The target was a DUF4411 family protein from Stomatobaculum.

Target sequence: MKREIFLIDTNAFISPYRTYYPFDLAPSFWGFLEQSMATGDIVLLDVVYDEVTKGDDDLSQWLSGVAPQCLKRGQADILAVYKQILNDIQQAKTHTGQPLYNAKALNEWAQNDIADPWLVATAKARDYTLVSFESPSGALGASTLGRVKIPDEAKKFGVKCCNLFEMMRALQFQFK

Starting nanobody, numbered sequentially along the chain: EVQLVESGGGLVQAGGSLRLSCVASGINLKFYSMAWYRQPPGNERDWVATIGRFSNEYADSVKGRFTVSRDNAKNTLYLQMNSLEPEDTATYYCWDQKNEIWGQGTLVTVSS

This is the structural model for those sequences.
């Protein structure tokens, strides 16, 4: 049986840090991330690392000091899927044949340093489970949208998504 | 410039203990993941232990016998080695993962 490998987004760091798992109250969650990145059970994409470490807070210092081996997004297999995703959102239509995504949505995802399309592309190319904090659109195709959502594109490309707790359970994490 | 200096190696009888030190300069160890590696005579370097801010990890061969720690005030990394075996004979190195810097090594010889 192939072992499940998880690809995490920026919010897997920022949301726990800012809300429910601050460093002083939940150090074991952060130790779990350190260990899982070291074993390769959690993969960190270069663009996600860069986004988290741009800041100058304790979270940024911690991740910079861990210095994990990041996956480089520009590899041929990942890049091929990334181009397919950008083409897909540009060509996508509502149920009535109008563009599904407006110019704001398309321009946002077209930026090279925006992680979301790279995360979907990487998860597809490498058969990773994508950890996402976004909910899928409720009525996708009913009207033109101002944002592309990770779960909507992940579904189109056959990428499995999960939430943070599903990943934690799969990797058998427990607070100590 | 980052420099790592190991010390504390020597000759010890099987079952004995040693504590290795790695003094860092040019970095603040508080913020860095650091590791110990060892190179047995005629072999490649093997990972021994890693200390991160929130976790410690050990190779299976040393788990329960070795303990990694740090003293941030002295900017020093430690490896406490207990219940030493002849197979632990090696040159021990500290490793700075972020800067990819090795120390010069300290030799540990465990006699039977």
């Amino acid at each position: 049986m192939k072992r499940e490998i998880f690809l995490i987004d920026t919010n897997a760091f920022i949301s726990p840090y800012r809300t429910y798992y601050p460093f002083d109250l939940a150090p074991s969650f952060w130790g779990f991330l350190e260990q899982s990145m070291a074993t390769g059970d959690i993969v960190l994409l270069d663009v996600v690392y860069d986004e988290v470490t741009k800041g100058d807070d304790d979270l940024s210092q911690w991740l910079s000091g861990v210095a994990p081996q990041c996956l480089k997004r520009g590899q041929a297999d990942i890049l091929a899927v990334y181009k397919q995703i950008l083409n897909d959102i540009q060509q996508a239509k509502t149920h009535t044949g109008q563009p599904l995504y407006n110019a704001k949505a398309l321009n946002e995802w077209a930026q090279n340093d925006i992680a979301d399309p790279w995360l979907v592309a990487t998860a597809k190319a490498r058969d990773y489970t994508l950890v996402s904090f976004e909910s899928p659109s409720g009525a996708l195709g009913a009207s033109t949208l101002g944002r592309v959502k990770i779960p909507d594109e992940a579904k189109k490309f056959g990428v499995k998504c999960c939430n943070l707790f599903e990943m934690m359970r799969a990797l058998q994490f427990q607070f100590k | 410039e980052v420099q790592l200096v190991e010390s504390g190696g020597g000759l010890v009888q099987a079952g004995g203990s040693l504590r290795l030190s790695c003094v860092a300069s040019g970095i603040n160890l508080k913020f860095y993941s650091m590791a110990w590696y060892r190179q047995p005579p005629g072999n490649e370097r093997d990972w021994v232990a890693t200390i991160g801010r929130f976790s410690n990890e050990y190779a299976d061969s040393v788990k329960g016998r070795f303990t990694v720690s740090r003293d941030n005030a002295k900017n020093t990394l430690y490896l406490q080695m207990n219940s030493l075996e002849p197979e632990d004979t090696a040159t021990y190195y500290c490793w700075d993962q972020k800067n990819e810097i090795w120390g010069q090594g300290t030799l540990v010889t465990v006699s039977s």

Every structure and binding outcome described here was computed, and none was measured.

## Round 1: S33->I + R53->F

In the binder, S33 of CDR1 touched target V66 and shared a backbone hydrogen bond with G65. R53 of CDR2 lay against target F23 and W62, bonded through its backbone to E34, and formed a salt bridge with D58. The variant's predicted grip was far looser than before, so the starting nanobody remained the working design. No reliable complex emerged to show which substitution was responsible.

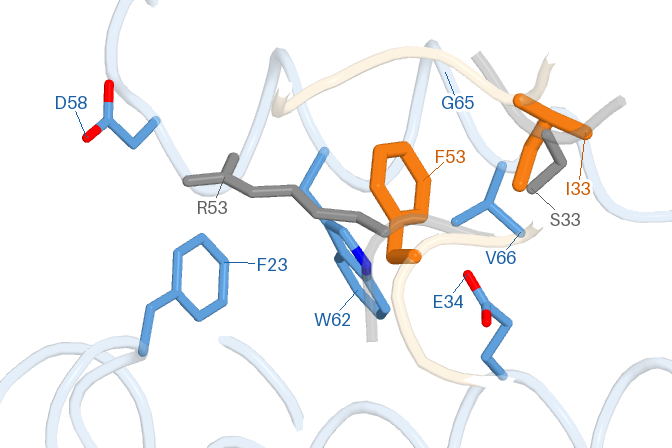
S33->I + R53->F near target F23, D58, W62 and V66, with old side chains gray, new ones orange and target residues blue. These views use one predicted model apiece and draw its polar contacts as dashes; the text goes by what most predictions agree on, which may be fewer bonds.

## Round 2: S55->I + Q97->E

S55 in CDR2 sat against target G31 and Q35 and hydrogen-bonded to E34, while Q97 in CDR3 bonded to the target backbone at V66 and A67. In predicted binding, the working design had a large advantage. The variant could not be placed with confidence. Crowding at position 55 may have contributed, as may the new charge at 97.

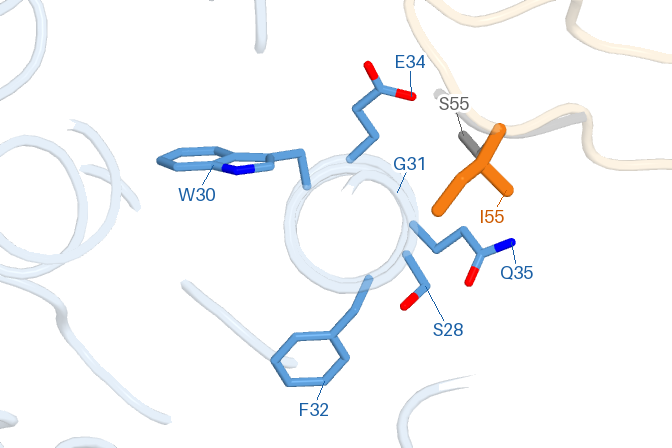
S55->I overlaid on the earlier design's pose, near target G31, E34 and Q35.

## Round 3: F31->Y + Y32->F

In CDR1, F31 rested on target Q61, and Y32 grazed G65. Swapping the two ring types was predicted to leave an about equally good binder, and the pair was set aside. The new Y31 kept the contact with Q61 and added a hydrogen bond, which perhaps only replaced one to water.

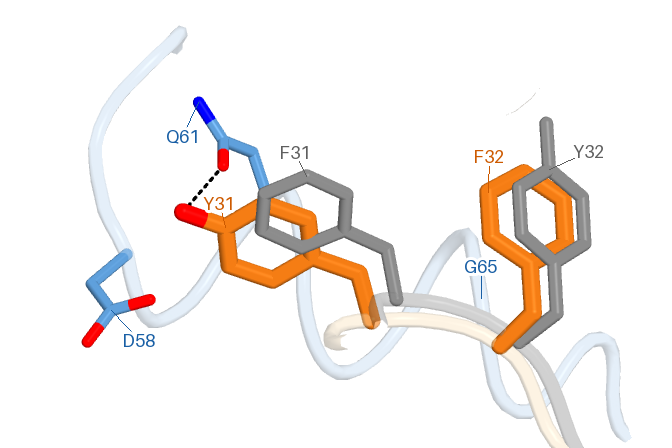
F31->Y + Y32->F with target D58, Q61 and G65.

## Round 4: F31->L

Leucine replaced the binder ring that rested on target Q61. The modelled mutant looked like a wash and was not kept. L31 only brushed target G65, and binder E57 lost its hold on target Q35, suggesting that neither of the lost contacts contributed much.

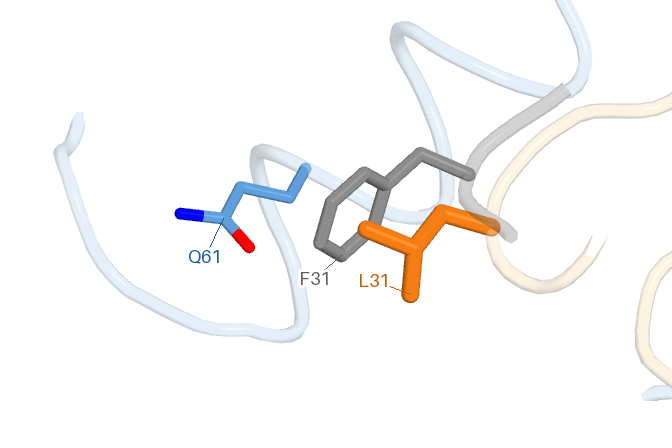
F31->L beside target Q61.

## Round 5: G52->Y + F54->Q

In CDR2, G52 scarcely reached target E34, whereas F54 nestled among F23, P27, W30, E34 and W62, with its backbone bonded to E34. The computed grip was much looser, and the variant was dropped. No dependable pose was found. A polar amide probably suited that largely aromatic pocket poorly, although tyrosine in place of glycine could also have distorted the loop.

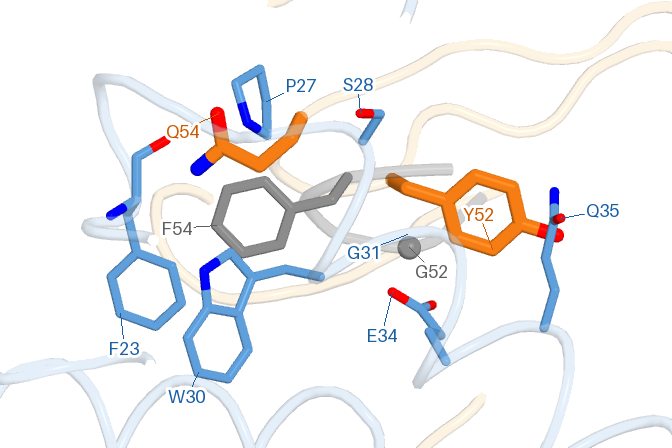
G52->Y + F54->Q with target F23, P27, W30 and E34.

## Round 6: S33->L

Binder S33, which touched target V66 and bonded to the backbone of G65, was now changed alone. Predicted binding gave the variant a large advantage, and it became the working design.

L33 gave up the backbone bond but lay against target E34, A38 and V66. Binder T50 and S55 gained interactions with target Q35, and binder Q97 reached A38, while S55, E57 and K98 each lost an earlier hydrogen bond. Leucine probably covered a nonpolar patch that serine was too small to fill. The contrast with isoleucine in round 1 could have reflected either its different branching or the accompanying R53->F.

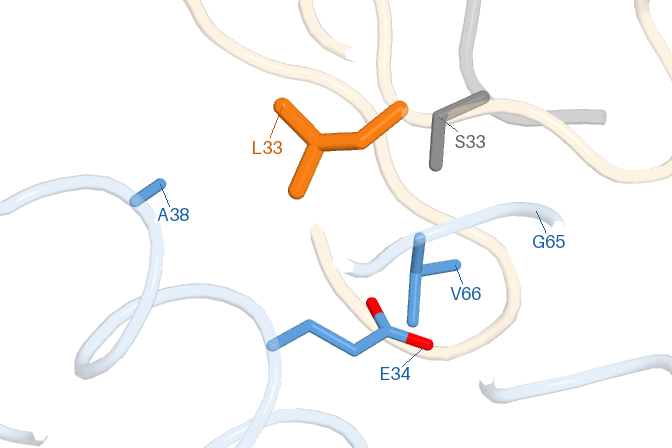
S33->L with target E34, A38, G65 and V66.

## Round 7: R53->L + E100->D

Binder R53 still engaged target F23, W62, E34 and D58, and E100 in CDR3 touched target Q69. Swapping in the shorter residues left a weaker predicted binder, and neither was retained.

L53 kept W62 and the bond to E34 and reached V66, but lost F23 and D58. D100 made no lasting contact, and binder L33 and Q97 both lost target A38. Reduced reach was a plausible cause, though the cost could not be divided between the substitutions.

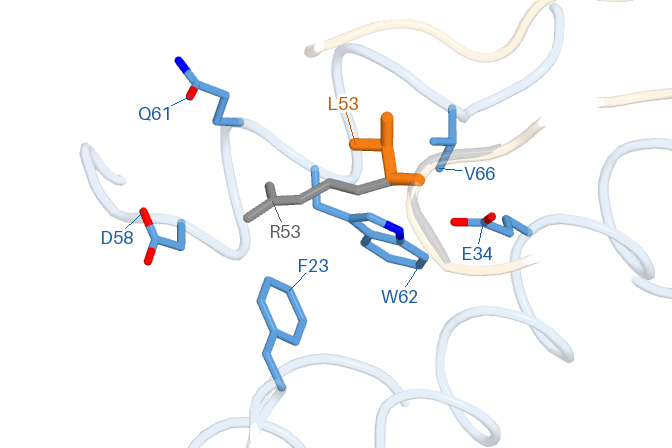
R53->L with target F23, E34, D58, W62 and V66.

## Round 8: E57->A + Q97->F

E57 in CDR2 touched target Q35. Binder Q97 lay against target A38 and P68 and bonded to the backbone of V66 and A67. In the prediction this mutant looked like an improvement, and both substitutions were carried forward.

A57 still touched Q35, while F97 retained A38 and P68 and formed a backbone-to-backbone bond with Q69. New hydrogen bonds also joined binder T50, S55 and K98 to target Q35, E34 and Y49, respectively. A phenyl ring may have suited the alanine and proline better than an amide did, but trimming the glutamate could also have helped.

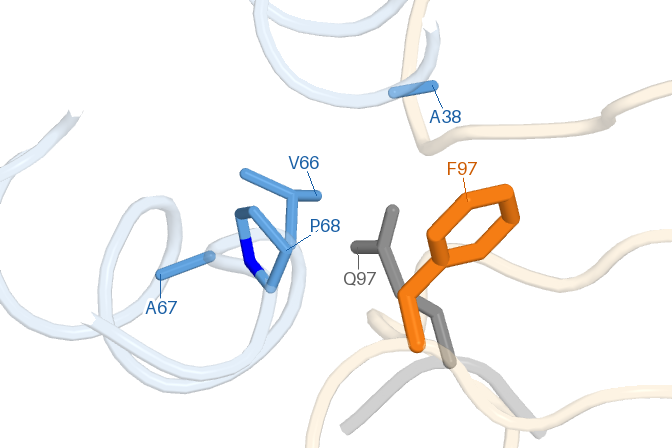
Q97->F with target A38, V66, A67 and P68.

## Round 9: K98->N + E100->K

K98 in CDR3 hydrogen-bonded to target Y49 and the backbone of S64, and binder E100 rested on Q69. The variant's expected grip was far looser, so the working design stood.

N98 bonded to the target backbone at S64 and G65 but missed Y49, while K100 still touched Q69. Binder F97 lost both its P68 contact and its bond to Q69. The shorter residue at 98, the charge reversal at 100, or both may have shifted CDR3.

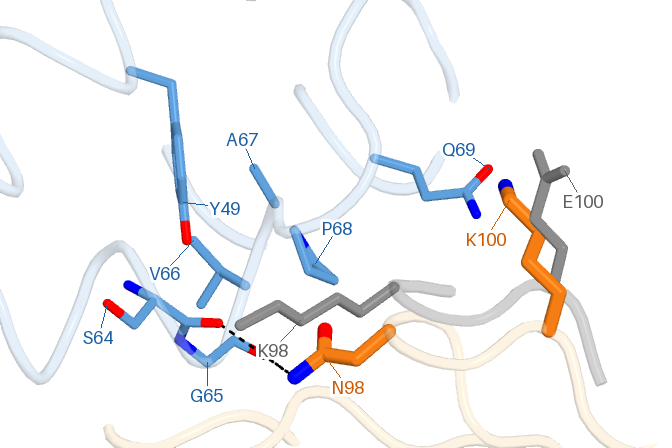
K98->N + E100->K with target Y49, S64, G65 and Q69.

## Round 10: S55->Y

Binder S55 sat close to target G31 and hydrogen-bonded to E34 and Q35. The computed comparison strongly favored the working design, which was kept. Y55 touched all three residues but made none of the bonds, and binder T50 and A57 lost contact with Q35. The bulky ring probably wedged CDR2 away from the target helix.

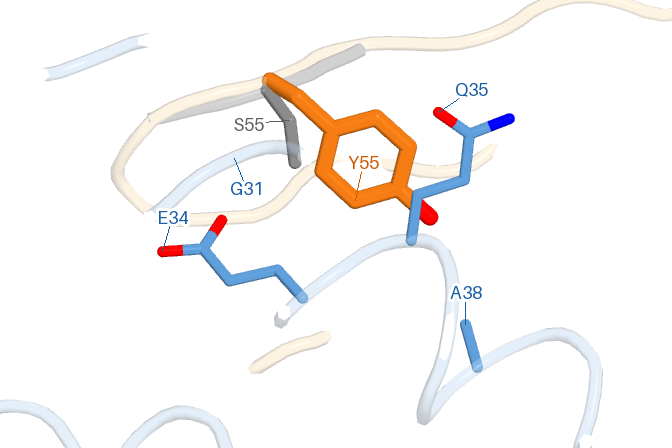
S55->Y with target G31, E34, Q35 and A38.

## Round 11: E100->Q

This substitution removed the charge from binder E100, which leaned on target Q69. Swapping in glutamine left predicted binding about the same, and glutamate stayed. Q100 made the same contact, which apparently did not depend on a negative charge.

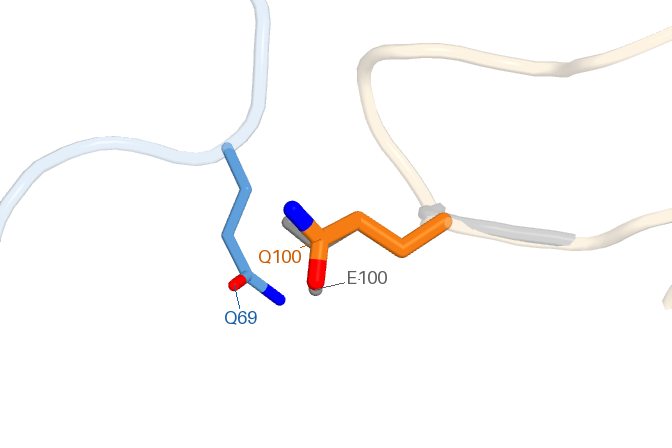
E100->Q beside target Q69.

## Round 12: Y32->R

By this stage, Y32 in CDR1 rested against target G65. The arginine mutant looked like a step forward in modelled binding and became the working design. R32 only skimmed G65, and binder R53 lost its salt bridge to target D58. The contacts did not explain the gain, but they suggested that the bridge was dispensable.

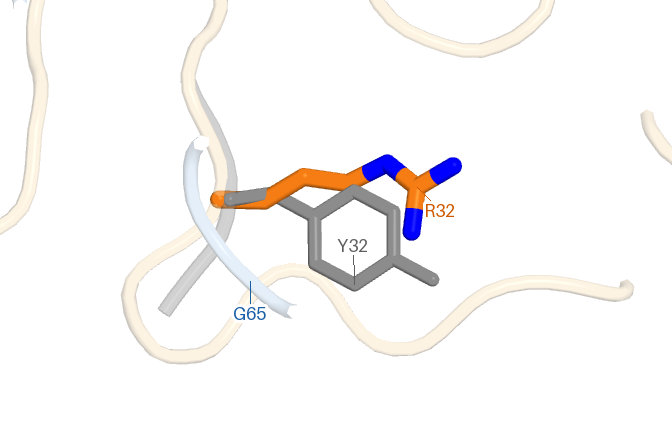
Y32->R beside target G65.

## Round 13: F54->Y

A hydroxyl was added to binder F54, the ring surrounded by target F23, P27, W30, E34 and W62. The predicted grip was neither appreciably tighter nor looser, and phenylalanine was retained. Y54 kept the nonpolar contacts and the backbone bond to E34, though it no longer pressed against that residue, and binder L33 gained target P68. The pocket seemed to accept either ring.

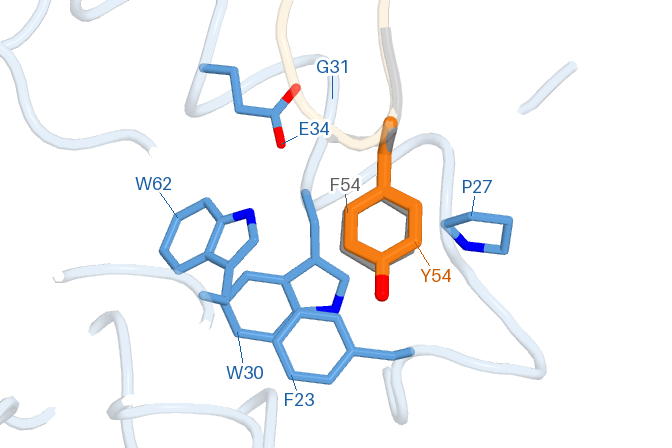
F54->Y with target F23, P27, W30, E34 and W62.

## Round 14: E100->Q

Binder E100, still touching target Q69, was neutralized again, now with R32 present. Predicted binding was essentially a tie, and the working design was unchanged. Q100 preserved the contact, again suggesting that the negative charge was unnecessary.

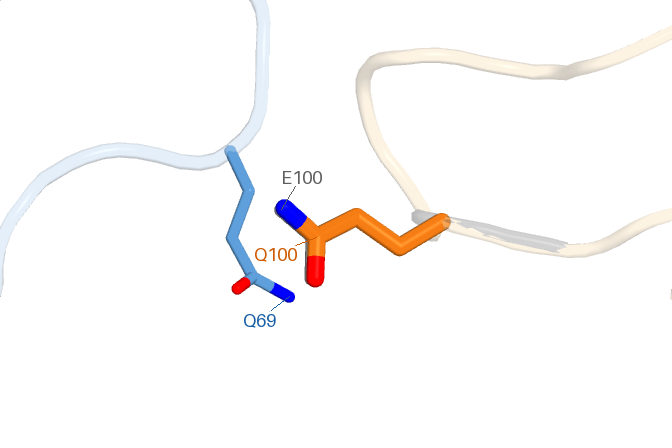
E100->Q with target Q69.

## Round 15: T50->Y

T50 in CDR2 lay against target Q35 and was linked to it by a backbone hydrogen bond. Swapping in tyrosine left a far weaker predicted binder, which was discarded. Y50 touched Q35 without the bond, and binder S55 and A57 both lost that residue. The large ring probably disturbed the close fit around Q35.

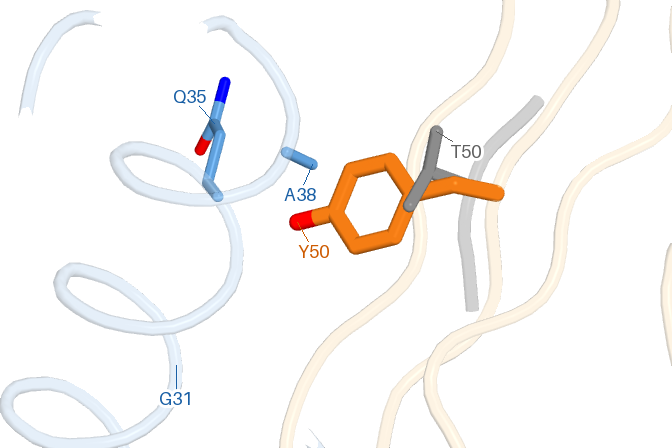
T50->Y with target G31, Q35 and A38.

## Round 16: T50->V

The same threonine beside target Q35 was replaced by valine, similar in shape but lacking a hydroxyl. In the prediction this looked like a step backward, and T50 stayed. V50 touched Q35 and A38, and binder R53 regained its salt bridge to target D58, but the hydrogen bond from position 50 was gone. Both replacements lost that bond, suggesting that threonine helped maintain it, with tyrosine's bulk adding a further cost.

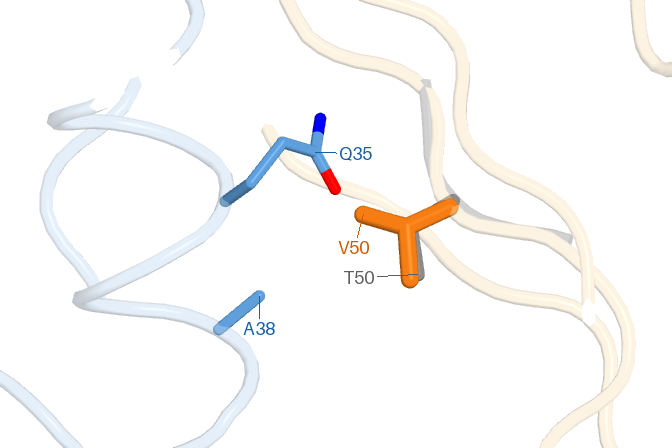
T50->V with target Q35 and A38.

## What the predictions favored

The best design carried Y32->R + S33->L + E57->A + Q97->F. It had a confidently modelled interface and was predicted to bind far better than the starting nanobody.

Final sequence: EVQLVESGGGLVQAGGSLRLSCVASGINLKFRLMAWYRQPPGNERDWVATIGRFSNAYADSVKGRFTVSRDNAKNTLYLQMNSLEPEDTATYYCWDFKNEIWGQGTLVTVSS

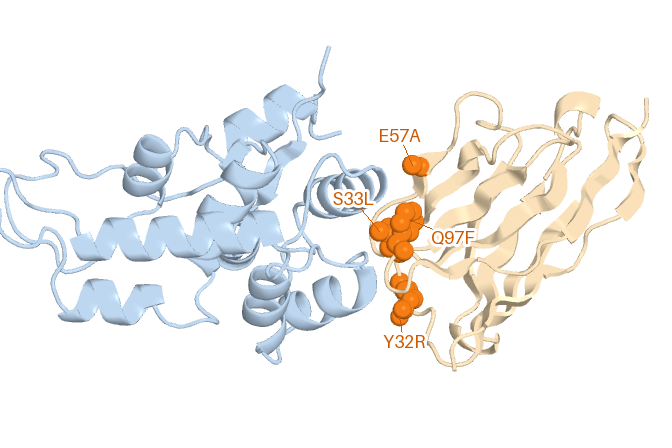
The final complex, with the target pale blue, the binder pale orange and side chains that differ from the start as orange spheres.

The predictions favored a binder with three nonpolar anchors. Phenylalanine or tyrosine at 54 occupied the target pocket of F23, P27, W30 and W62. Leucine at 33, the clearest single gain, covered target A38 and V66. Phenylalanine at 97 met target A38 and P68, although its benefit was seen only together with alanine at 57.

Around these anchors, the favored binder kept small hydroxyl-bearing residues, T50 and S55, against the target helix carrying E34 and Q35. It also kept the long side chains of R53, reaching target F23 and W62, and K98, reaching Y49, though neither was changed alone. Arginine at 32 helped for no evident reason, position 31 was tolerant, and position 100 accepted glutamate or glutamine.

The predictions argued most directly against bulky rings at 50 or 55 and against removing the hydroxyl at 50. Paired substitutions also cautioned against shortening 53 or 98 and against giving up the ring at 54.